The target is the phosphatidylglycerol/phosphatidylinositol transfer protein.

Target sequence: MRFSTTVAYLATCLAAPATALAIWGESASALDASLKVPGENPIEFCNADRDDDLIQITKVDLAPNPPKPGKTLLITASGDVKKTVTQGAYVKVTVKYGLIQLLTTTADLCEQLGNVDLSCPLETGKMTITKSVDLPSAIPPGTYNVLADVYSADDEKITCLKATVNFPRPSLGSFENTEEL

Starting binder sequence: SRRERERHFRYTLRYIRRMRREYPGFADNFSKFERFLREVKRMRDRGPLSRREQEYVIRTLSRLLHEVKDDPEILMHAIIIAPRIVIYMQMPN

The two are predicted to dock like this:
């Protein structure tokens, strides 16, 4: 697959600090709840001040949630494009394993849109995307943190998302018991 | 345990070698991962890694990941390999 979207979409989707603190009760969790991306997901927005974001994300659903190694992950995301996104838009991606920063890179957003049958210019209006990703069973257990900070060609904020995904150890022991690859 | 650590090493090595066979255009990249896994094994055979040694391992893995950052399919496999090497260096005796 020349246009594998698997890692890029895993890397761009998912946070969960809300799960640690969302159980406080009504008053203390209001600000943390404002960062939660609506839907069945462990994703948060990076900040509360999002009125000028060029894409307003309205819902993200993951099936299964949380994602599971060795299972197909269905991602459905909806948003409202407030200003046309043109060629030159980019994503700054950070991937951490535990506390270890494994990768910090910049990706071409318009190139990545081809993976969901979209292209630049991305015109204004509401849209929904759906993508299936086959998660390898070989994914090591542990906590993965992903930050995706997205900008237009003119350096205007499109959106910013962060995610924390934990892959627990298999119930039948370690991943060393996985079948031959 | 030592037995578990050696099984983890062998599994990781087999995974790297499979990727090298399946992606001959990236054979050099996967060979770098294999050579580095073997380097980390030599470090572990001398004892637990110091903080400085662990930082070296992490920096090297980040560099190897950067070399494939523009190919999402290869990057997916590299993001499987790199955490496995991190786990290997941290496993108890």
């Amino acid at each position: 697959m020349r246009f594998s979207t698997t890692v890029a979409y895993l890397a761009t989707c998912l946070a969960a600090p809300a799960t640690a603190l969302a159980i406080w009760g009504e008053s203390a969790s209001a600000l943390d709840a404002s960062l939660k991306v609506p839907g069945e997901n462990p994703i948060e927005f990076c900040n509360a001040d999002r009125d000028d974001d060029l894409i307003q994300i309205t819902k993200v659903d993951l099936a299964p949630n949380p994602p599971k190694p060795g299972k197909t992950l269905l991602i459905t995301a909806s948003g409202d494009v407030k200003k046309t996104v043109t060629q030159g838009a980019y994503v700054k991606v950070t991937v951490k394993y535990g506390l270890i920063q494994l990768l910090t890179t910049t990706a071409d957003l318009c190139e990545q849109l081809g993976n969901v049958d979209l292209s630049c210019p991305l015109e204004t209006g509401k849209m929904t995307i759906t993508k299936s990703v086959d998660l390898p069973s070989a994914i090591p257990p542990g906590t993965y943190n992903v930050l995706a900070d997205v900008y237009s060609a003119d350096d205007e904020k499109i959106t910013c998302l962060k995610a924390t995904v934990n892959f627990p150890r298999p119930s039948l022991g370690s991943f060393e018991n996985t079948e031959e690859l | 345990s030592r037995r578990e650590r050696e099984r983890h090493f062998r599994y990781t090595l087999r995974y790297i070698r499979r990727m090298r066979r399946e992606y001959p255009g990236f054979a050099d990249n996967f060979s770098k991962f294999e050579r580095f896994l073997r380097e980390v094994k030599r470090m572990r055979d001398r004892g637990p890694l110091s903080r400085r040694e662990q930082e070296y391992v992490i920096r090297t893995l980040s560099r190897l990941l950067h070399e494939v950052k523009d190919d999402p399919e290869i990057l997916m496999h590299a993001i499987i390999i790199a955490p496995r090497i991190v786990i290997y260096m941290q496993m108890p005796n």

Every structure and every effect on binding described here comes from computation, not from experiment.

## Candidate 1: E22R

E22R reverses a charge in the binder's first helix, where the glutamate makes no lasting contact with the target. The change is likely a wash. The arginine is equally detached, which probably explains why its charge matters so little, and the starting design remains the parent sequence.

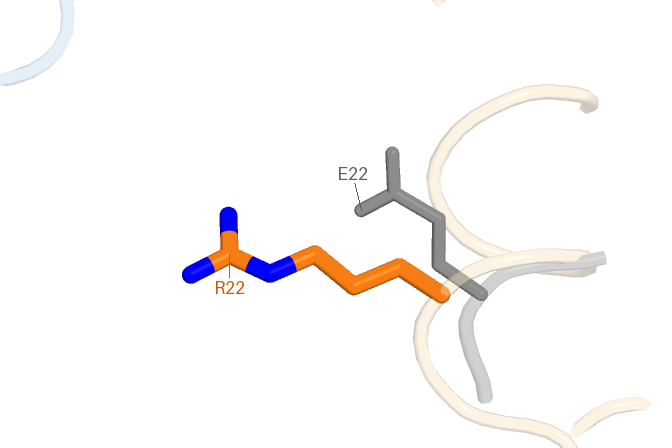
E22R is shown with the old side chain in gray and the new in orange, with no target residue (blue in close-ups) near enough to be drawn. Each close-up shows one of several predicted models, with close polar atoms joined by dashes; the discussion ignores those that don't recur across predictions.

## Candidate 2: H8E

H8, also in the first helix, packs against the target's E176 and hydrogen-bonds to it. With H8E, the binder is expected to bind more tightly. The glutamate has no stable partner, and binder V86 loses the target's Y97. However, binder Y11 now rests on the target's A138, whose backbone gains a hydrogen bond from binder R84. The benefit therefore seems indirect, perhaps arising as release from E176 lets the binder settle against A138. H8E enters the parent sequence.

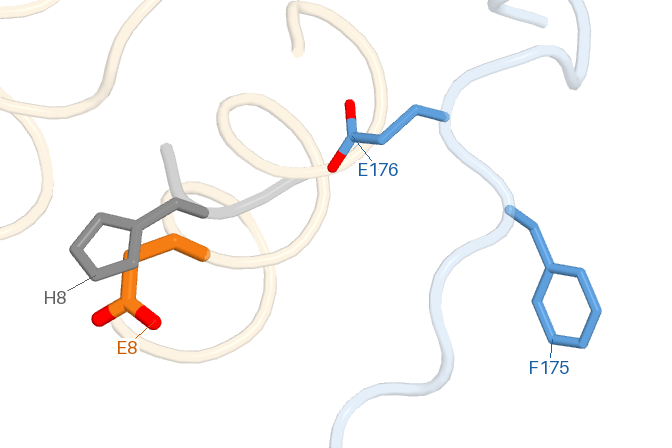
H8E is shown with the target's F175 and E176.

## Candidate 3: R84V

R84, in the binder's fourth helix, lies against the target's P140 and hydrogen-bonds to the backbone of A138. Replacing it with valine is predicted to worsen binding greatly. V84 still touches P140, but the hydrogen bond is gone and the binder shifts. Binder P83 gains the target's Y144, while I80 loses target residues A138 and I139, and V86 loses the target's I100. Arginine's reach and hydrogen-bonding ability plausibly anchor this helix, and the change is discarded.

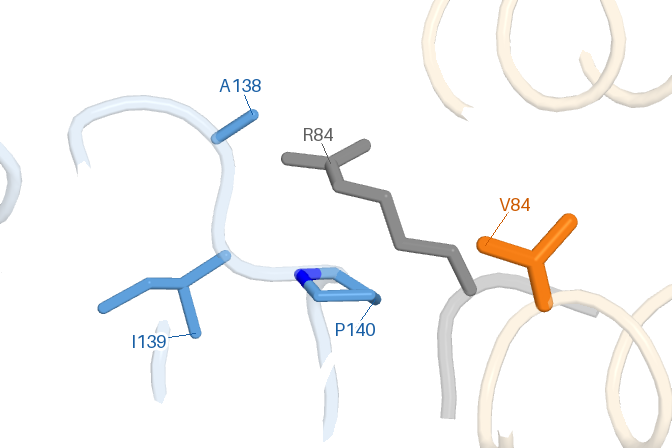
R84V is shown with the target's A138, I139 and P140.

## Candidate 4: R2K

The binder's R2, early in the first helix, has no persistent target contact. Applied to the parent sequence, R2K is computed to be binding-neutral. The lysine also stays free, although the binder moves so that its P72 meets the target's T5 and its M76 meets the target's F3. These contacts bring no evident gain, and the arginine is retained.

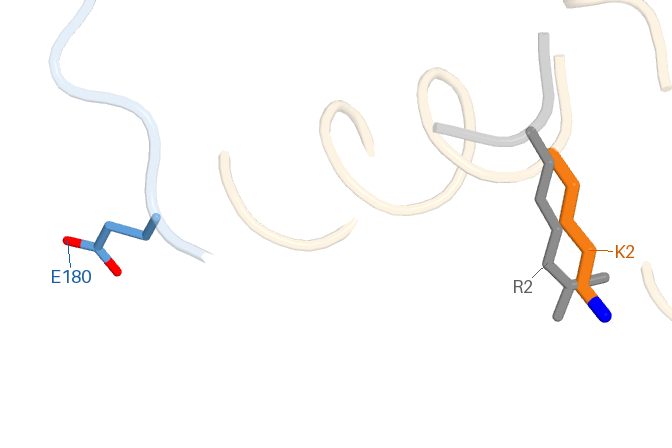
R2K is shown with the target's E180.

## Candidate 5: D71Q

D71 sits in the loop before the binder's fourth helix and only grazes the target's R2. When introduced into this binder, D71Q severely impairs predicted binding. The glutamine finds no regular partner, and the binder repositions. Its I80 and I87 gain the target's P140 and P141, respectively, but its Y11, S62 and I79 lose their respective contacts with the target's A138, L102 and V95.

The aspartate's own faint contact does not explain so large an effect. Aspartate often caps the start of a helix, so a structural role is possible. D71 stays.

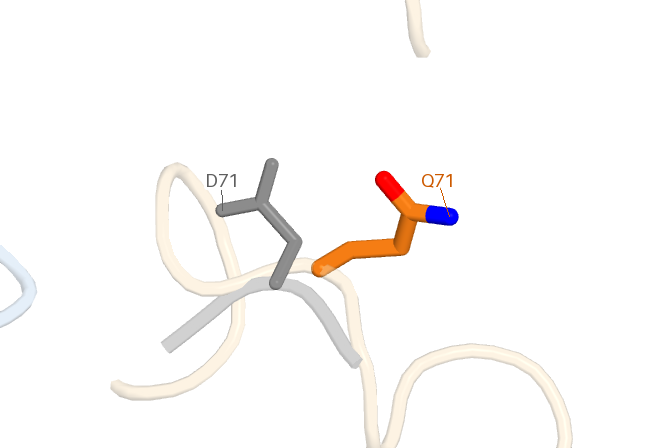
D71Q is shown with the old binder laid onto the new pose and no target residue near enough to be drawn.

## Candidate 6: M76F

M76, in the fourth helix, packs against the target's V7 and P136. M76F is likely a setback. The phenylalanine keeps P136 but exchanges V7 for the target's F3 and T6. A rigid ring may fit this space less well than the flexible methionine, which is kept.

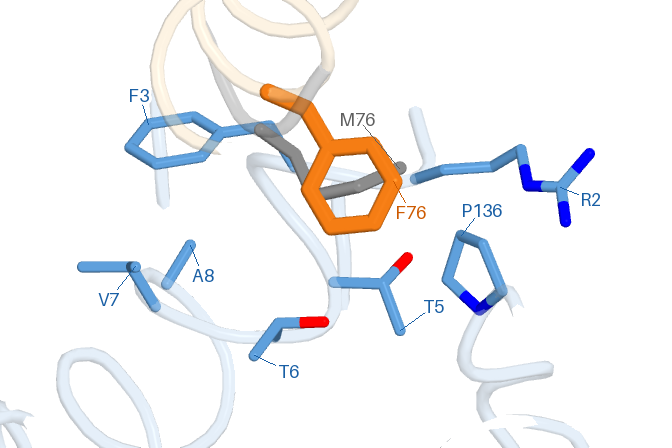
M76F is shown with nearby target residues, including F3, T6, V7 and P136.

## Candidate 7: E73W

E73, near the start of the fourth helix, leans on the target's F3. With E73W, the binder is expected to bind less tightly. The tryptophan contacts the target's S4 instead, and binder V86 loses the target's I100. The bulky ring may disturb how the helix lies, and the change is dropped.

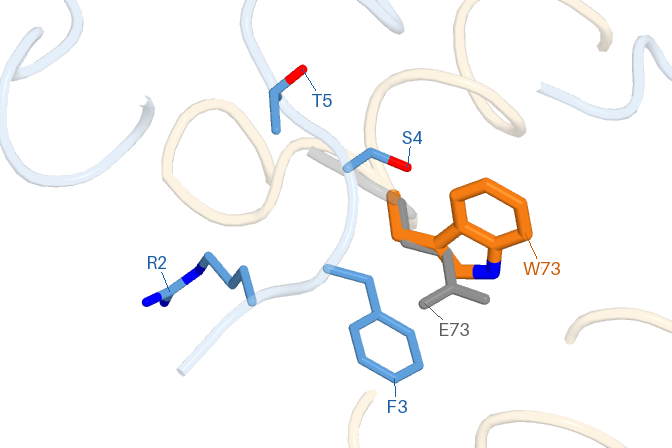
E73W is shown with the target's R2, F3, S4 and T5.

## Candidate 8: L65F

L65, in the binder's third helix, packs against L102 on a strand of the target. Substituting phenylalanine worsens modelled binding sharply. F65 still touches L102, but the binder is displaced. Its S62 loses a hydrogen bond to the L102 backbone, and its Y11 and I79 part from the target's A138 and V95, respectively. The site appears too tight for an aromatic ring, so the leucine remains.

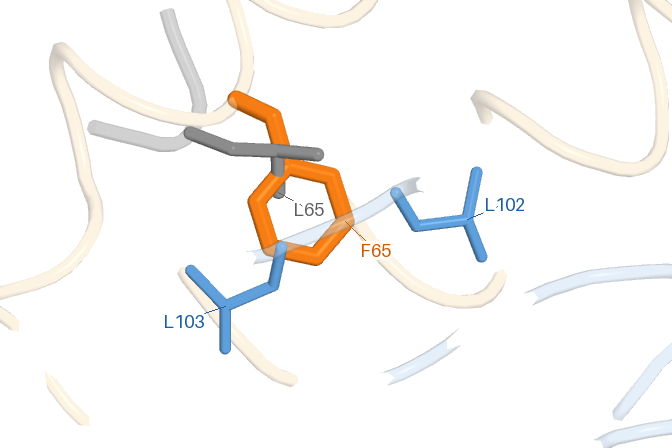
L65F is shown with the target's L102 and L103.

## Candidate 9: E4N

E4N removes a charge from a first-helix position with no sustained target contact. Applied to the parent sequence, it is predicted to be neutral. The asparagine likewise engages nothing, though a shift brings binder Y11 and Y15 against the target's L181. This packing at the target's C-terminus seems to offer no net advantage, and E4N is not adopted.

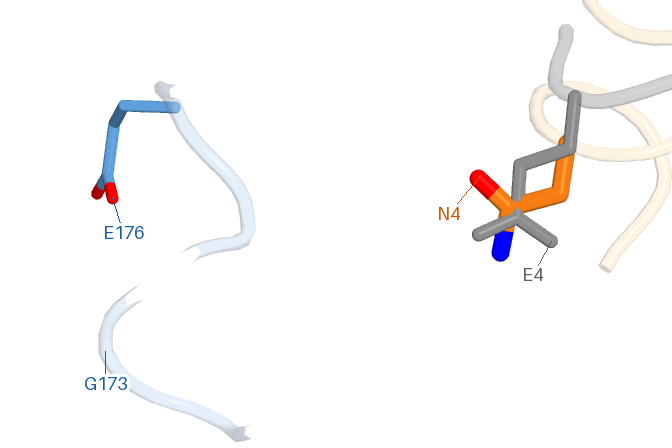
E4N is shown with the target's G173 and E176.

## Candidate 10: E73A

E73A trims the binder glutamate that rests on the target's F3 to a methyl group. The change has essentially no effect on computed binding. The alanine makes no steady contact, suggesting that packing against F3 is dispensable and that tryptophan's penalty comes from its bulk rather than from losing the glutamate. The parent sequence is unchanged.

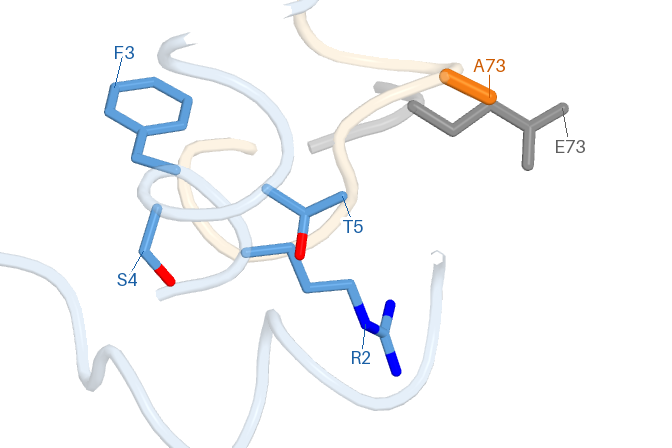
E73A is shown with the target's R2, F3, S4 and T5.

## Candidate 11: I80V

I80, midway along the fourth helix, packs against the target's loop residues P136, A138 and I139. I80V is likely an improvement. The valine keeps the same partners while the binder adjusts its position. The contacts alone do not explain the gain, although a branched side chain one carbon smaller may sit more comfortably against the loop. I80V joins H8E in the parent sequence.

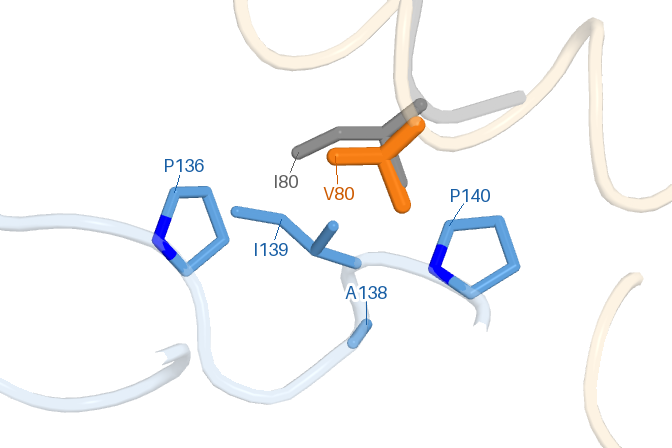
I80V is shown with the target's P136, A138, I139 and P140.

## Candidate 12: H66N

H66, in the third helix, packs against the target's L103. With H66N, the binder is expected to bind about as tightly. The asparagine only brushes target residues L103, T104 and T105. Binder K69 gains a hydrogen bond to T105 and binder P72 reaches the target's Y9, but binder D70 approaches the target's similarly charged E111. Gains and losses may cancel, and the histidine stays.

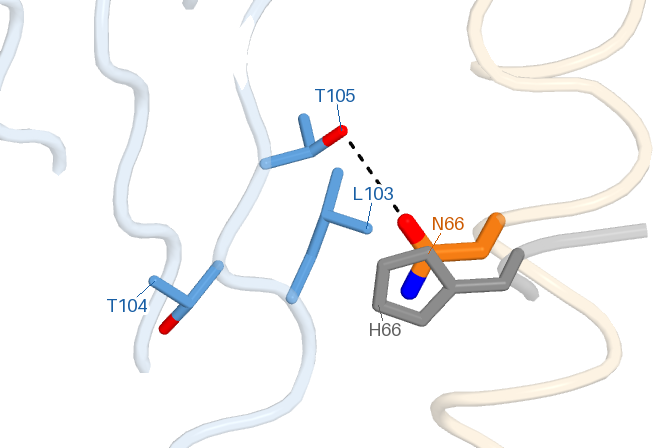
H66N is shown with the target's L103, T104 and T105.

## Candidate 13: P72D

P72 lies at the start of the fourth helix, against the target's T6 and V7. Exchanging it for aspartate is predicted to worsen binding. D72 packs against the target's R2, F3 and T6, and hydrogen-bonds to T6 and to the backbone of F3, S4 and T5. These bonds may fail to repay the cost of stripping water from a charge, or the loss of proline's rigidity and its contact with V7. The proline is retained.

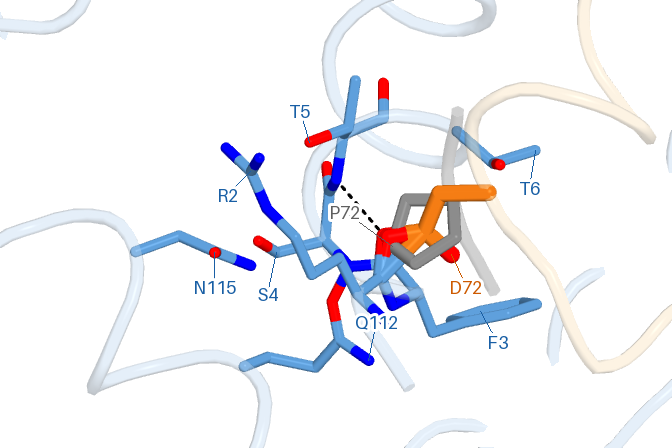
P72D is shown with nearby target residues, including R2, F3, S4, T5 and T6.

## Candidate 14: E73D

In the current parent sequence, binder E73 makes only glancing contact with the target's T6. Shortening it to aspartate is computed to be binding-neutral. D73 packs against the target's S4 and hydrogen-bonds to it, but an exposed bond of this kind probably just replaces one with water. As with alanine, a smaller residue is tolerated here, though it is not carried forward.

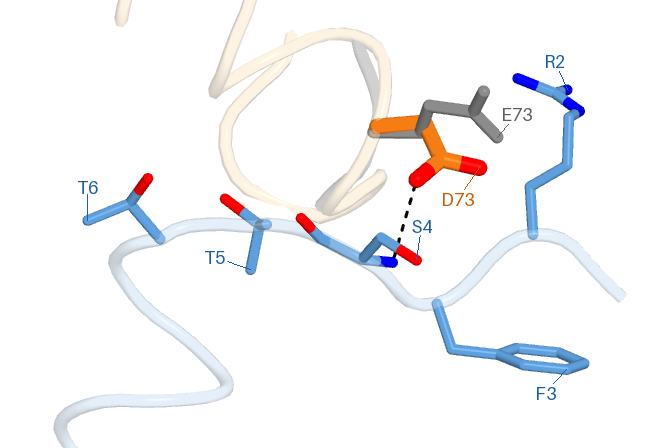
E73D is shown with the target's R2, F3, S4, T5 and T6.

## Candidate 15: P83V

P83, within the fourth helix, packs against the target's Y97, L102 and P140. When introduced into this binder, P83V greatly improves predicted binding. The valine keeps Y97 and P140 and trades L102 for the target's Y144. Binder L65 gains the target's L103, and H77 takes over from V80 against the target's P136.

Valine probably suits this aromatic, nonpolar patch. It also restores a backbone NH that proline lacks, which may make the helix more regular. P83V is added to the parent sequence.

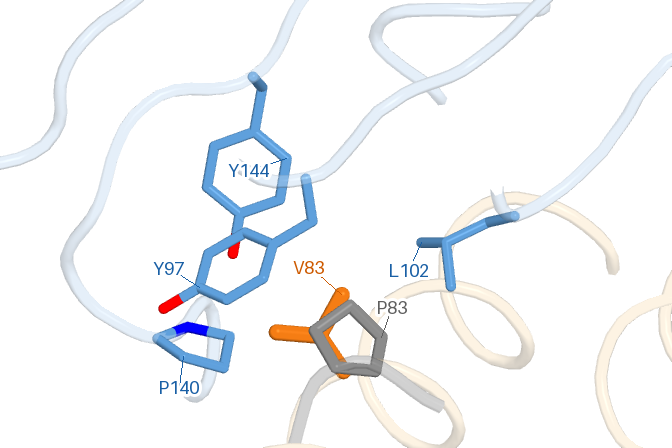
P83V is shown with the target's Y97, L102, P140 and Y144.

## Candidate 16: S62M

S62, in the third helix, hydrogen-bonds to the backbone of the target's L102. S62M is likely a wash. The methionine packs against L102 instead, while binder L65 loses the target's L103. The new nonpolar contact may roughly offset what is given up, and the serine is kept.

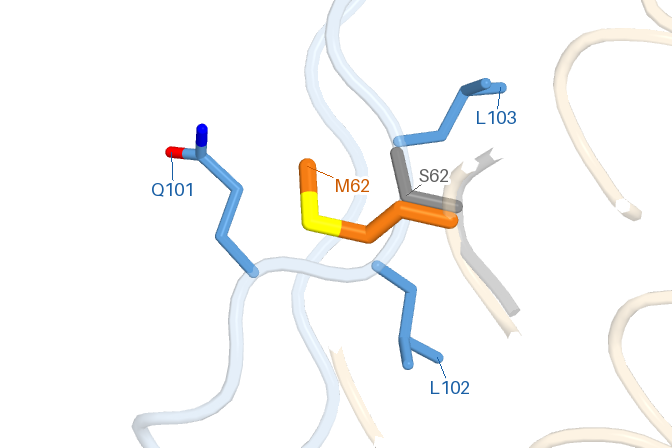
S62M is shown with the target's Q101, L102 and L103.

## Candidate 17: D70K

The binder's loop residue D70 lies near the target's E111, another negative charge. With D70K, the binder is expected to bind just as tightly. The lysine skims the target's E111 and Q112, and binder K69 gains a hydrogen bond to the target's T105. Removing the repulsion seems to matter little, perhaps because water screens these charges, and the change is not adopted.

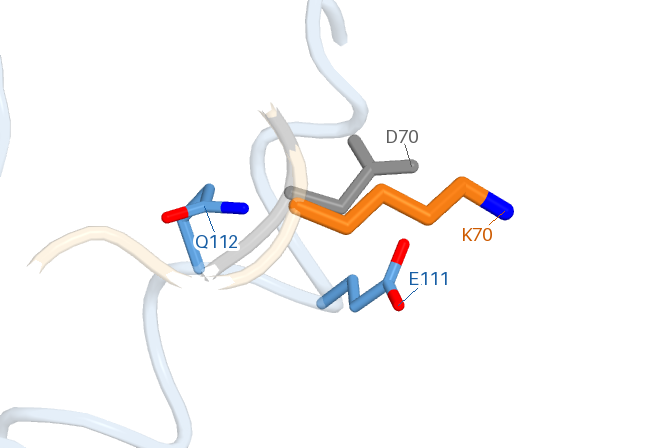
D70K is shown with the target's E111 and Q112.

## What the predictions favor

The best design is candidate 15, which combines H8E, I80V and P83V. It has a confidently modelled interface and is predicted to bind far better than the starting design.

Final binder sequence: SRREREREFRYTLRYIRRMRREYPGFADNFSKFERFLREVKRMRDRGPLSRREQEYVIRTLSRLLHEVKDDPEILMHAIVIAVRIVIYMQMPN

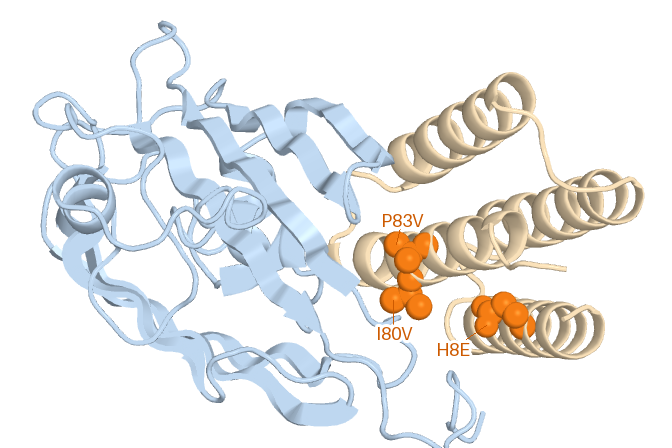
The final complex is shown with the target in pale blue, the binder in pale orange and the side chains that differ from the start as orange spheres.

The predictions favor a fourth helix that presents compact nonpolar side chains to the target's P136–P140 loop and neighboring tyrosines. Valine suits binder position 80, against A138 and I139, and position 83, against Y97, P140 and Y144. Flexible M76 covers the target's P136, while position 84 appears to need arginine's long reach to the A138 backbone. Binder L75 and I87 extend this surface but are not varied.

Along the target's I100–T106 stretch, leucine is preferred to phenylalanine at binder position 65, whereas position 62 accepts either a hydrogen-bonding serine or a packing methionine. In the first helix, Y11 and Y15 lie against the target's A138 and L181, and glutamate is favored over histidine at position 8 despite having no steady contact.

The predictions argue against the bulky aromatic residues tried at binder positions 65, 73 and 76, against shortening R84 to valine, and for leaving D71 and P72 in place. Extra hydrogen bonds to the target's N-terminal residues bring no predicted reward, nor does reversing the binder's charge beside the target's E111.